The starting design is a nanobody (VHH) directed at a bacterial acyl carrier protein.

Target sequence: MASTESKVRDLVNQHLSLDREPDFDVGLGESDVSSVDAVAFVKKVGEAFGVEIPAEQVAQFQNLRDLVNYLDSQAA

Starting nanobody: QVQLQESGGGLVQPGGSLRLSCAASGSFSFILGMGWYRQAPGKQREQVATIGFFGIIYYADSVKGRFTISRDNAKNTVYLQMNSLKPEDTAVYYCNAEILFSIDEGVNSWGQGTQVTVSS

The two are predicted to dock like this:
């Protein structure tokens, strides 16, 4: 069974145009990803995991680890 | 309604430094991202630097390596450290914030601008 991080990494590869594999524990930093692209990505993540990710949670994410941790907290 | 208050502008010699601050206040749910745009006389407003969720950062090519954007989420404040300033950095610098009311609904808010002048 793929880990949450592994699933999120696959979605990053499918929906974000990053030049390099991201370090989930550090902010994405300088990238070509717009806020519109990032919001669309979060929606795709929610669809893939069958959860709704509230805007207040999205606004607090400083890196992809925060997203992974949130998804793990929602696991039944 | 959101208010953005810029500060830190001024007159500086080439090679000098300034630090801009922008604090967001008022009625809003969440700030997705904040940043700085600038407009020189007779030119279009251009994006200078922004910082958003996931730590996504943008810098214009003309400022890379010289400007650093940072954010204090607890204070809803963004900072722009401007080093090695050049005369071509002279402009009015505007703070921008993208405010969310829901994942699909938001607006952009703008500050009134702060003048940065780089001249010998």
């Amino acid at each position: 069974m793929a880990s949450t991080e592994s699933k999120v990494r696959d979605l990053v590869n499918q929906h974000l145009s990053l030049d390099r594999e991201p370090d989930f524990d550090v902010g994405l930093g300088e990238s070509d990803v717009s806020s519109v692209d990032a919001v669309a990505f979060v929606k795709k993540v929610g669809e893939a995991f069958g959860v709704e990710i509230p805007a207040e949670q999205v606004a607090q994410f400083q890196n992809l680890r925060d997203l992974v941790n949130y998804l793990d907290s929602q696991a039944a | 309604q959101v208010q953005l208050q810029e500060s830190g502008g001024g007159l500086v010699q080439p090679g000098g430094s300034l630090r801009l601050s922008c604090a967001a206040s008022g009625s809003f749910s969440f700030i997705l991202g904040m940043g700085w745009y600038r407009q020189a006389p007779g030119k279009q407003r251009e994006q200078v630097a922004t910082i958003g969720f996931f730590g996504i950062i943008y810098y214009a090519d003309s400022v890379k390596g010289r400007f650093t954007i940072s954010r204090d989420n607890a204070k809803n404040t963004v900072y722009l450290q401007m080093n090695s300033l050049k005369p071509e950095d002279t402009a009015v610098y505007y703070c921008n914030a993208e405010i969310l009311f829901s994942i699909d609904e938001g607006v952009n808010s703008w500050g009134q601008g702060t003048q940065v002048t780089v001249s010998s």

Residues are numbered sequentially along each chain, not by an antibody scheme. All structures and binding effects here are model predictions, and experiments might show otherwise.

The nanobody sits on the target mainly through CDR2. Its Phe54 nestles among target Leu28, Phe41, Val42, Phe61, Asn63, Leu64 and Leu67, flanked by binder Phe53 and Ile56, while the CDR2 backbone hydrogen-bonds to target loops. Phe30 of CDR1 and Ile103 of CDR3 rest against target helices. Binder Lys64 and Asp104 form salt bridges with target Glu30 and Lys43, respectively.

## Mutant 1: F53I

F53I, in CDR2, is predicted to favor binding relative to the starting design. Phenylalanine touches target Ala38, Val39 and Val58; isoleucine keeps Ala38 and Val58 and trades Val39 for Ala59. A compact, branched side chain may fit these small nonpolar helix residues better than a flat ring. This mutant becomes the current lead.

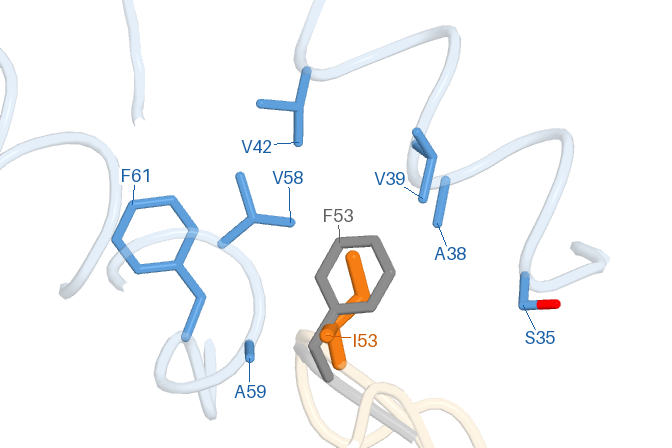
F53I near target Ala38, Val39, Val58 and Ala59, with the old side chain gray, the new one orange and target residues blue. Only one of the repeated predictions is pictured each time, with dashes for its possible hydrogen bonds; the discussion ignores those that don't recur across predictions.

## Mutant 2: G52I+G55D

The G52I+G55D variant gains predicted affinity. In CDR2, Ile52 reaches target Ser35, where glycine had no lasting contact. Asp55 keeps the backbone hydrogen bond to target Gly29, while the bond to Gln62 gives way to packing; binder Phe30 loses target Ala59. Replacing glycines may stiffen the loop as well as fill space, but neither mutation can take sole credit. Both are carried forward.

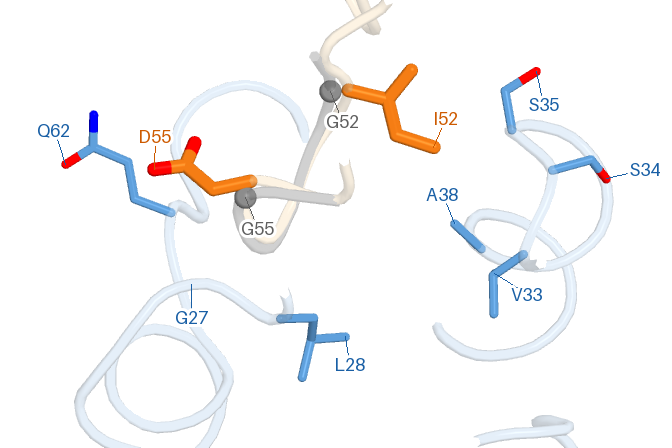
G52I+G55D with target Gly27, Ser34, Ser35 and Gln62.

## Mutant 3: I52Y

Swap in I52Y and the nanobody is predicted to bind more weakly than the current lead. Tyrosine still meets target Ser35, but binder Ile103 loses touch with target Lys43. The larger ring finds no new partner and may nudge CDR3 out of position. Ile52 stays.

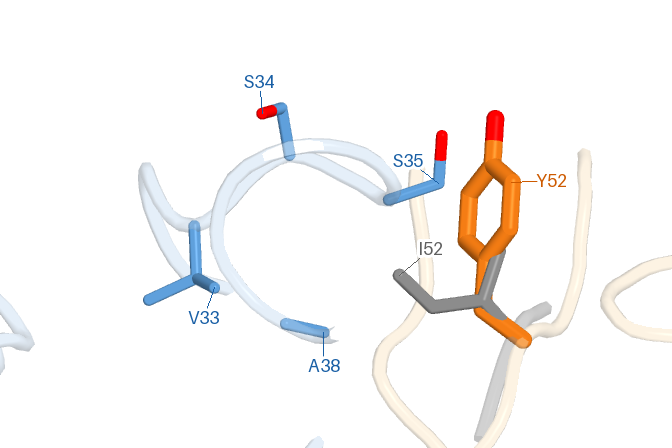
I52Y beside target Val33, Ser34, Ser35 and Ala38.

## Mutant 4: F54Q

Binding is next computed for F54Q, which hurts it severely. The mutant cannot be placed reliably on the target, so its contacts are unknown. Phenylalanine occupies a largely hydrophobic pocket, where a glutamine amide would probably shed water without finding enough replacement hydrogen bonds. The mutation is dropped.

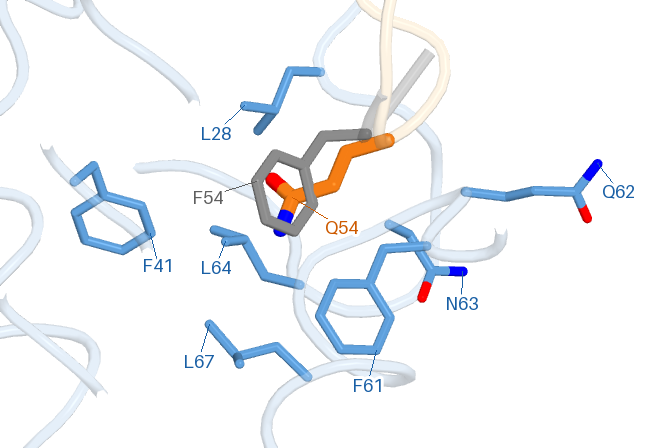
F54Q laid onto the earlier design's pose, among target Leu28, Phe41, Phe61 and Leu64.

## Mutant 5: I56H

The binder with I56H is a far weaker predicted hit than the current lead. Like isoleucine, this CDR2 histidine lies against target Leu28 and Val33, and it adds hydrogen bonds to target Ser31 and the Gly29 backbone. The contacts alone do not explain the loss. Possibly, burying a polar ring against nonpolar residues costs more than the new bonds repay. Ile56 is retained.

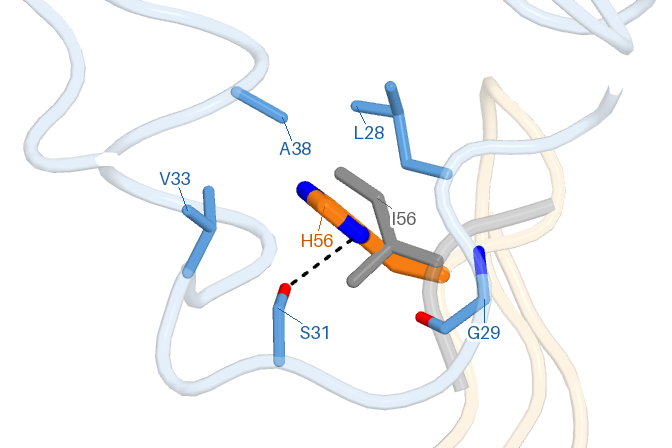
I56H with target Leu28, Gly29, Ser31 and Val33.

## Mutant 6: F54W

In the calculations, F54W appears to compromise binding badly. Tryptophan preserves the backbone hydrogen bonds to target Leu28 and Phe61 and newly touches Ala38 and Gln62, but it no longer reaches Leu67. Binder Asp55 also loses target Gln62. The larger ring system may sit poorly in the pocket, suggesting that aromatic character alone is insufficient. The current lead stands.

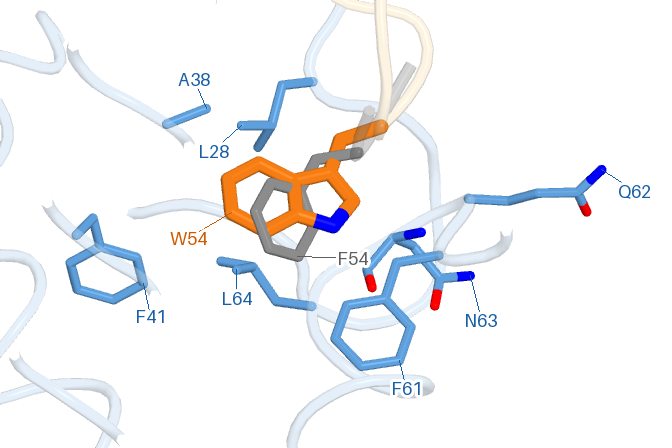
F54W among target Leu28, Ala38, Phe41, Phe61 and Gln62.

## Mutant 7: F54I+I103W

F54I+I103W, spanning CDR2 and CDR3, disfavors binding in the model. Ile54 holds the backbone hydrogen bonds but loses packing against target Val42, Phe61 and Leu67. Trp103 keeps target Val39 and Lys43 and adds Ala55 and Val58. Elsewhere, binder Ile53 leaves target Ala59, and binder Lys64 replaces Tyr59 in packing against target Glu30. An underfilled pocket is a plausible cause, although the mutations' effects cannot be separated. Neither is kept.

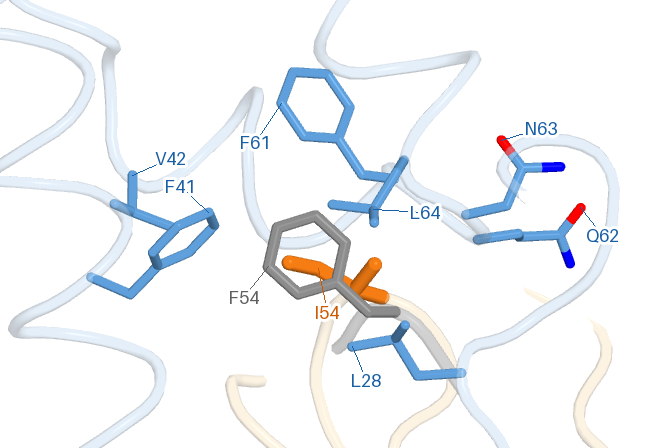
F54I with target Leu28, Phe41, Val42, Phe61 and Leu64.

## Mutant 8: F30R+I53V

The F30R+I53V variant keeps about the same predicted affinity. In CDR1, Arg30 adds a salt bridge to the existing contact with target Glu56. Val53 retains target Val58 but exchanges Ala38 and Ala59 for Phe61, and binder Asp55 picks up target Gly27. The mutations may each be neutral or may offset one another, and the current lead is unchanged.

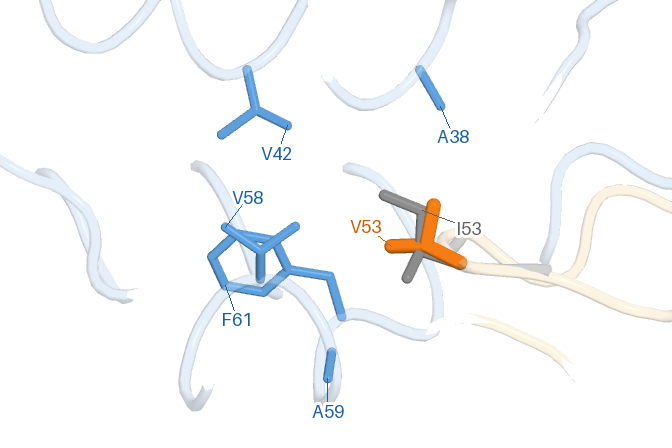
I53V near target Ala38, Val58, Ala59 and Phe61.

## Mutant 9: F30L+F54N

Introduce F30L+F54N and the nanobody ends up a much weaker binder by prediction. No dependable bound structure emerges. Leu30 is not tested alone, but the earlier glutamine result points toward Asn54, another polar amide facing the hydrophobic pocket. Both mutations are discarded.

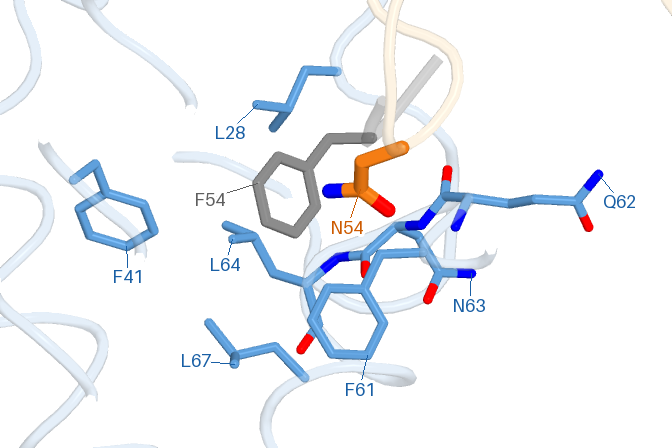
F54N superimposed on the earlier design's pose, with target Leu28, Phe41, Phe61 and Leu67.

## Mutant 10: L32R+F54V

When evaluated, L32R+F54V greatly hurts modelled binding. Val54 maintains the backbone hydrogen bonds, yet its packing shrinks to target Leu28 and Asn63. In CDR1, Arg32 keeps target Val39 but gives up Ser35. Binder Ile53 gains target Val39, while binder Tyr59 and Ile103 lose target Glu30 and Lys43, respectively. Valine is probably too small for the pocket, though the new charge may also contribute. The pair is set aside.

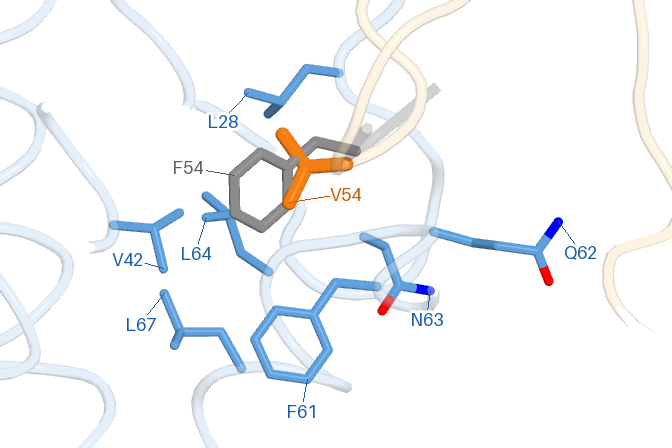
F54V among target Leu28, Val42, Phe61 and Asn63.

## Mutant 11: F54Y+D104S

With F54Y+D104S, the binder is expected to be a far weaker hit than the current lead. Its position on the target is uncertain. Tyrosine would bring a hydroxyl into the nonpolar pocket, and serine in CDR3 cannot reproduce the salt bridge from Asp104 to target Lys43. Either or both could be responsible, and neither is adopted.

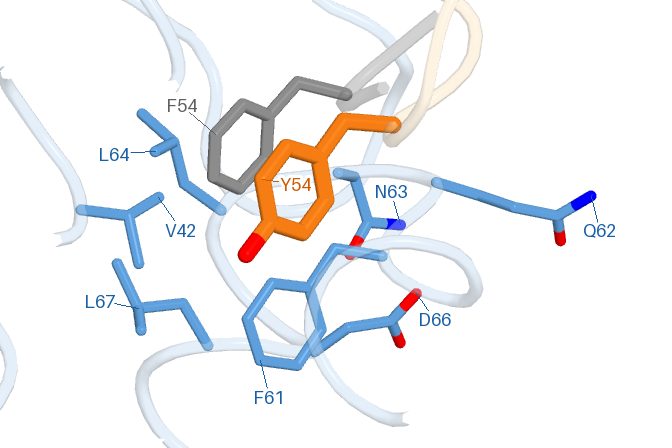
F54Y placed in the earlier design's pose, near target Val42, Phe61, Asp66 and Leu67.

## Mutant 12: I103D

According to the model, I103D appears neutral. Isoleucine lies against target Val39 and Lys43, whereas aspartate makes no persistent contact; binder Leu32 also loses target Ser35. That so drastic a chemical change is tolerated suggests that packing at binder position 103 contributes little. The current lead keeps Ile103.

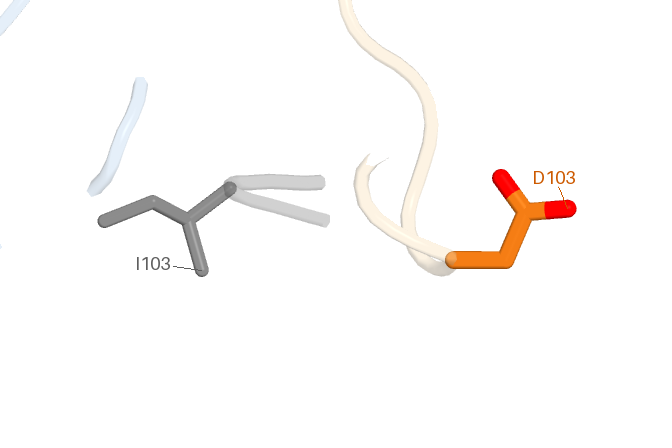
I103D with the old binder laid onto the new pose and no target residue near enough to draw.

## Mutant 13: F30P+Y59H

F30P+Y59H, in CDR1 and CDR2, is computed to favor binding. Pro30 keeps target Glu56 and adds Ala55. Where Tyr59 simply leaned on target Glu30, His59 hydrogen-bonds to it through both backbone and side chain. Binder Asp55 also gains target Gly27. Proline may steady CDR1, and histidine may better complement the acidic loop residue, but their shares are unresolved. Both enter the current lead.

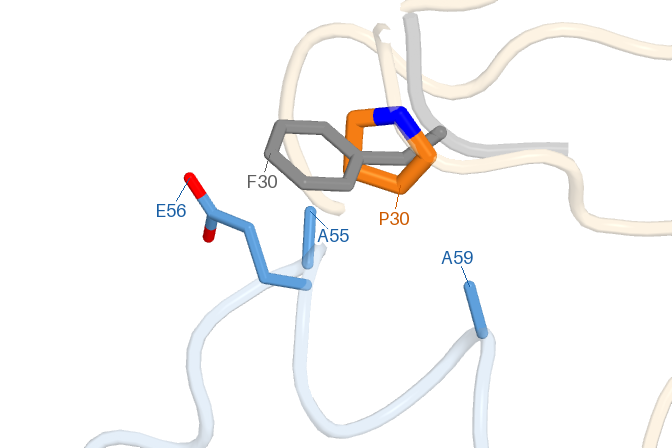
F30P beside target Ala55, Glu56 and Ala59.

## Mutant 14: F54R+S102N

The F54R+S102N variant suffers a large loss of predicted affinity. The model finds no convincing way to seat it. Ser102 in CDR3 only grazes target Ala55, so the likelier cause is Arg54, which offers a long, charged side chain to a hydrophobic pocket. Neither mutation is carried forward.

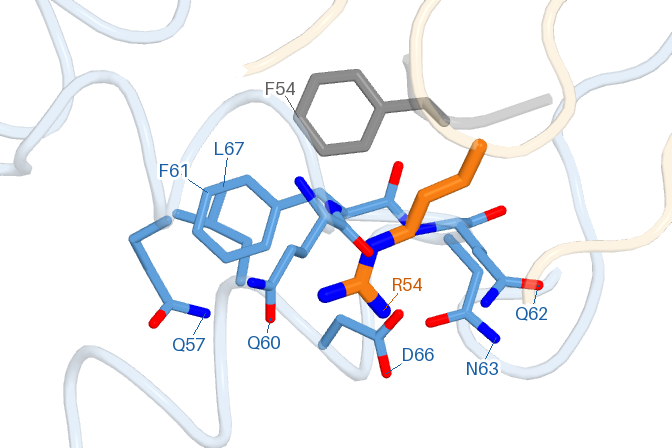
F54R overlaid on the earlier design's pose, with target Gln57, Gln60, Phe61 and Asp66.

## Mutant 15: L32I

Swap in L32I and the nanobody becomes a stronger predicted binder. This CDR1 residue shifts from target Ser35 and Val39 to Ala59, and Leu100 in CDR3 gains contact with target Val58. Since leucine and isoleucine match in size, the benefit probably comes from shape: branching nearer the backbone may let the neighboring loops settle better. Ile32 joins the current lead.

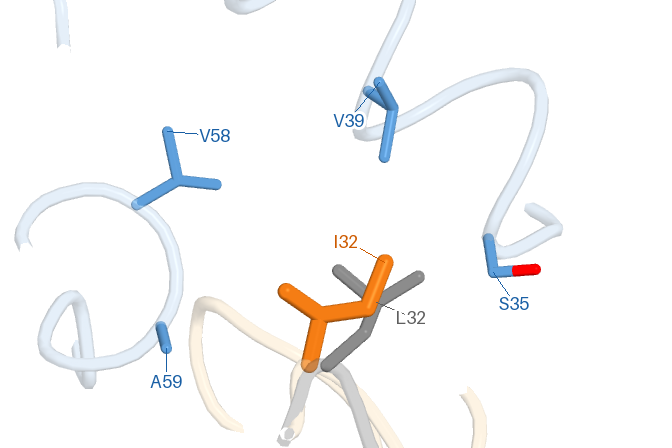
L32I with target Ser35, Val39, Val58 and Ala59.

## Mutant 16: I56M+I57V

Binding is computed for I56M+I57V, which neither helps nor hurts appreciably. Met56 preserves the nonpolar contacts with target Leu28 and Val33. Val57 loses packing against target Glu30 but keeps the backbone hydrogen bonds to Gly29 and Ser31, suggesting that this position works chiefly through its main chain. The pair is not adopted.

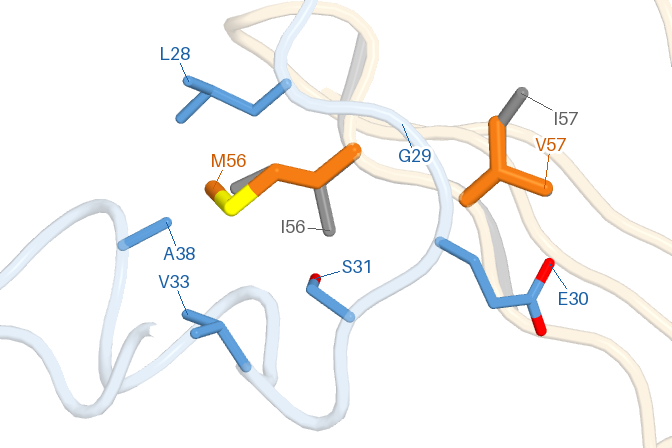
I56M+I57V along target Leu28, Gly29, Glu30, Ser31 and Val33.

## The final design and what the target wants

The best design is mutant 15, which carries F30P+L32I+G52I+F53I+G55D+Y59H. It is predicted to bind far better than the starting design, and its interface is modelled with confidence.

Final sequence: QVQLQESGGGLVQPGGSLRLSCAASGSFSPIIGMGWYRQAPGKQREQVATIIIFDIIYHADSVKGRFTISRDNAKNTVYLQMNSLKPEDTAVYYCNAEILFSIDEGVNSWGQGTQVTVSS

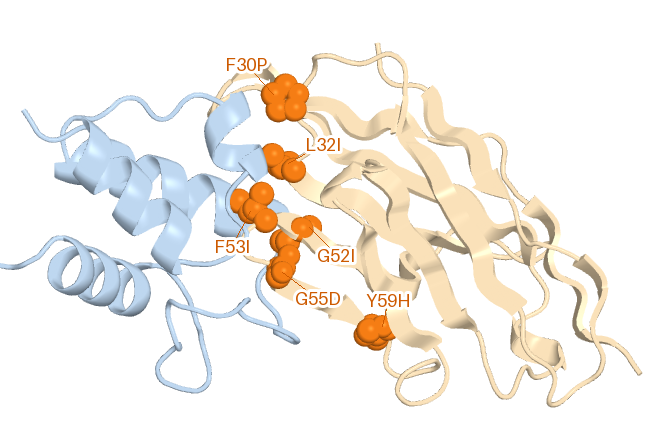
The final complex, with the target pale blue, the binder pale orange and side chains that differ from the start as orange spheres.

Above all, the predictions favor phenylalanine at binder position 54, in the pocket lined by target Leu28, Phe41, Val42, Phe61, Leu64 and Leu67. Every mutant replacing it fares worse, although only glutamine and tryptophan are tested alone. Around this anchor, the favored binder has a nonpolar side chain at 56, compact branched ones at 52 and 53, and a CDR2 backbone bonded to target Leu28, Gly29, Ser31 and Phe61.

Farther out, the predictions prefer binder Ile32 to leucine and favor Pro30 together with a His59 that bonds to target Glu30. Binder Asp55 is supported only alongside Ile52, and position 103 appears tolerant. The binder changes they argue against are tyrosine at 52, histidine at 56, and smaller, larger, polar or charged substitutes for Phe54.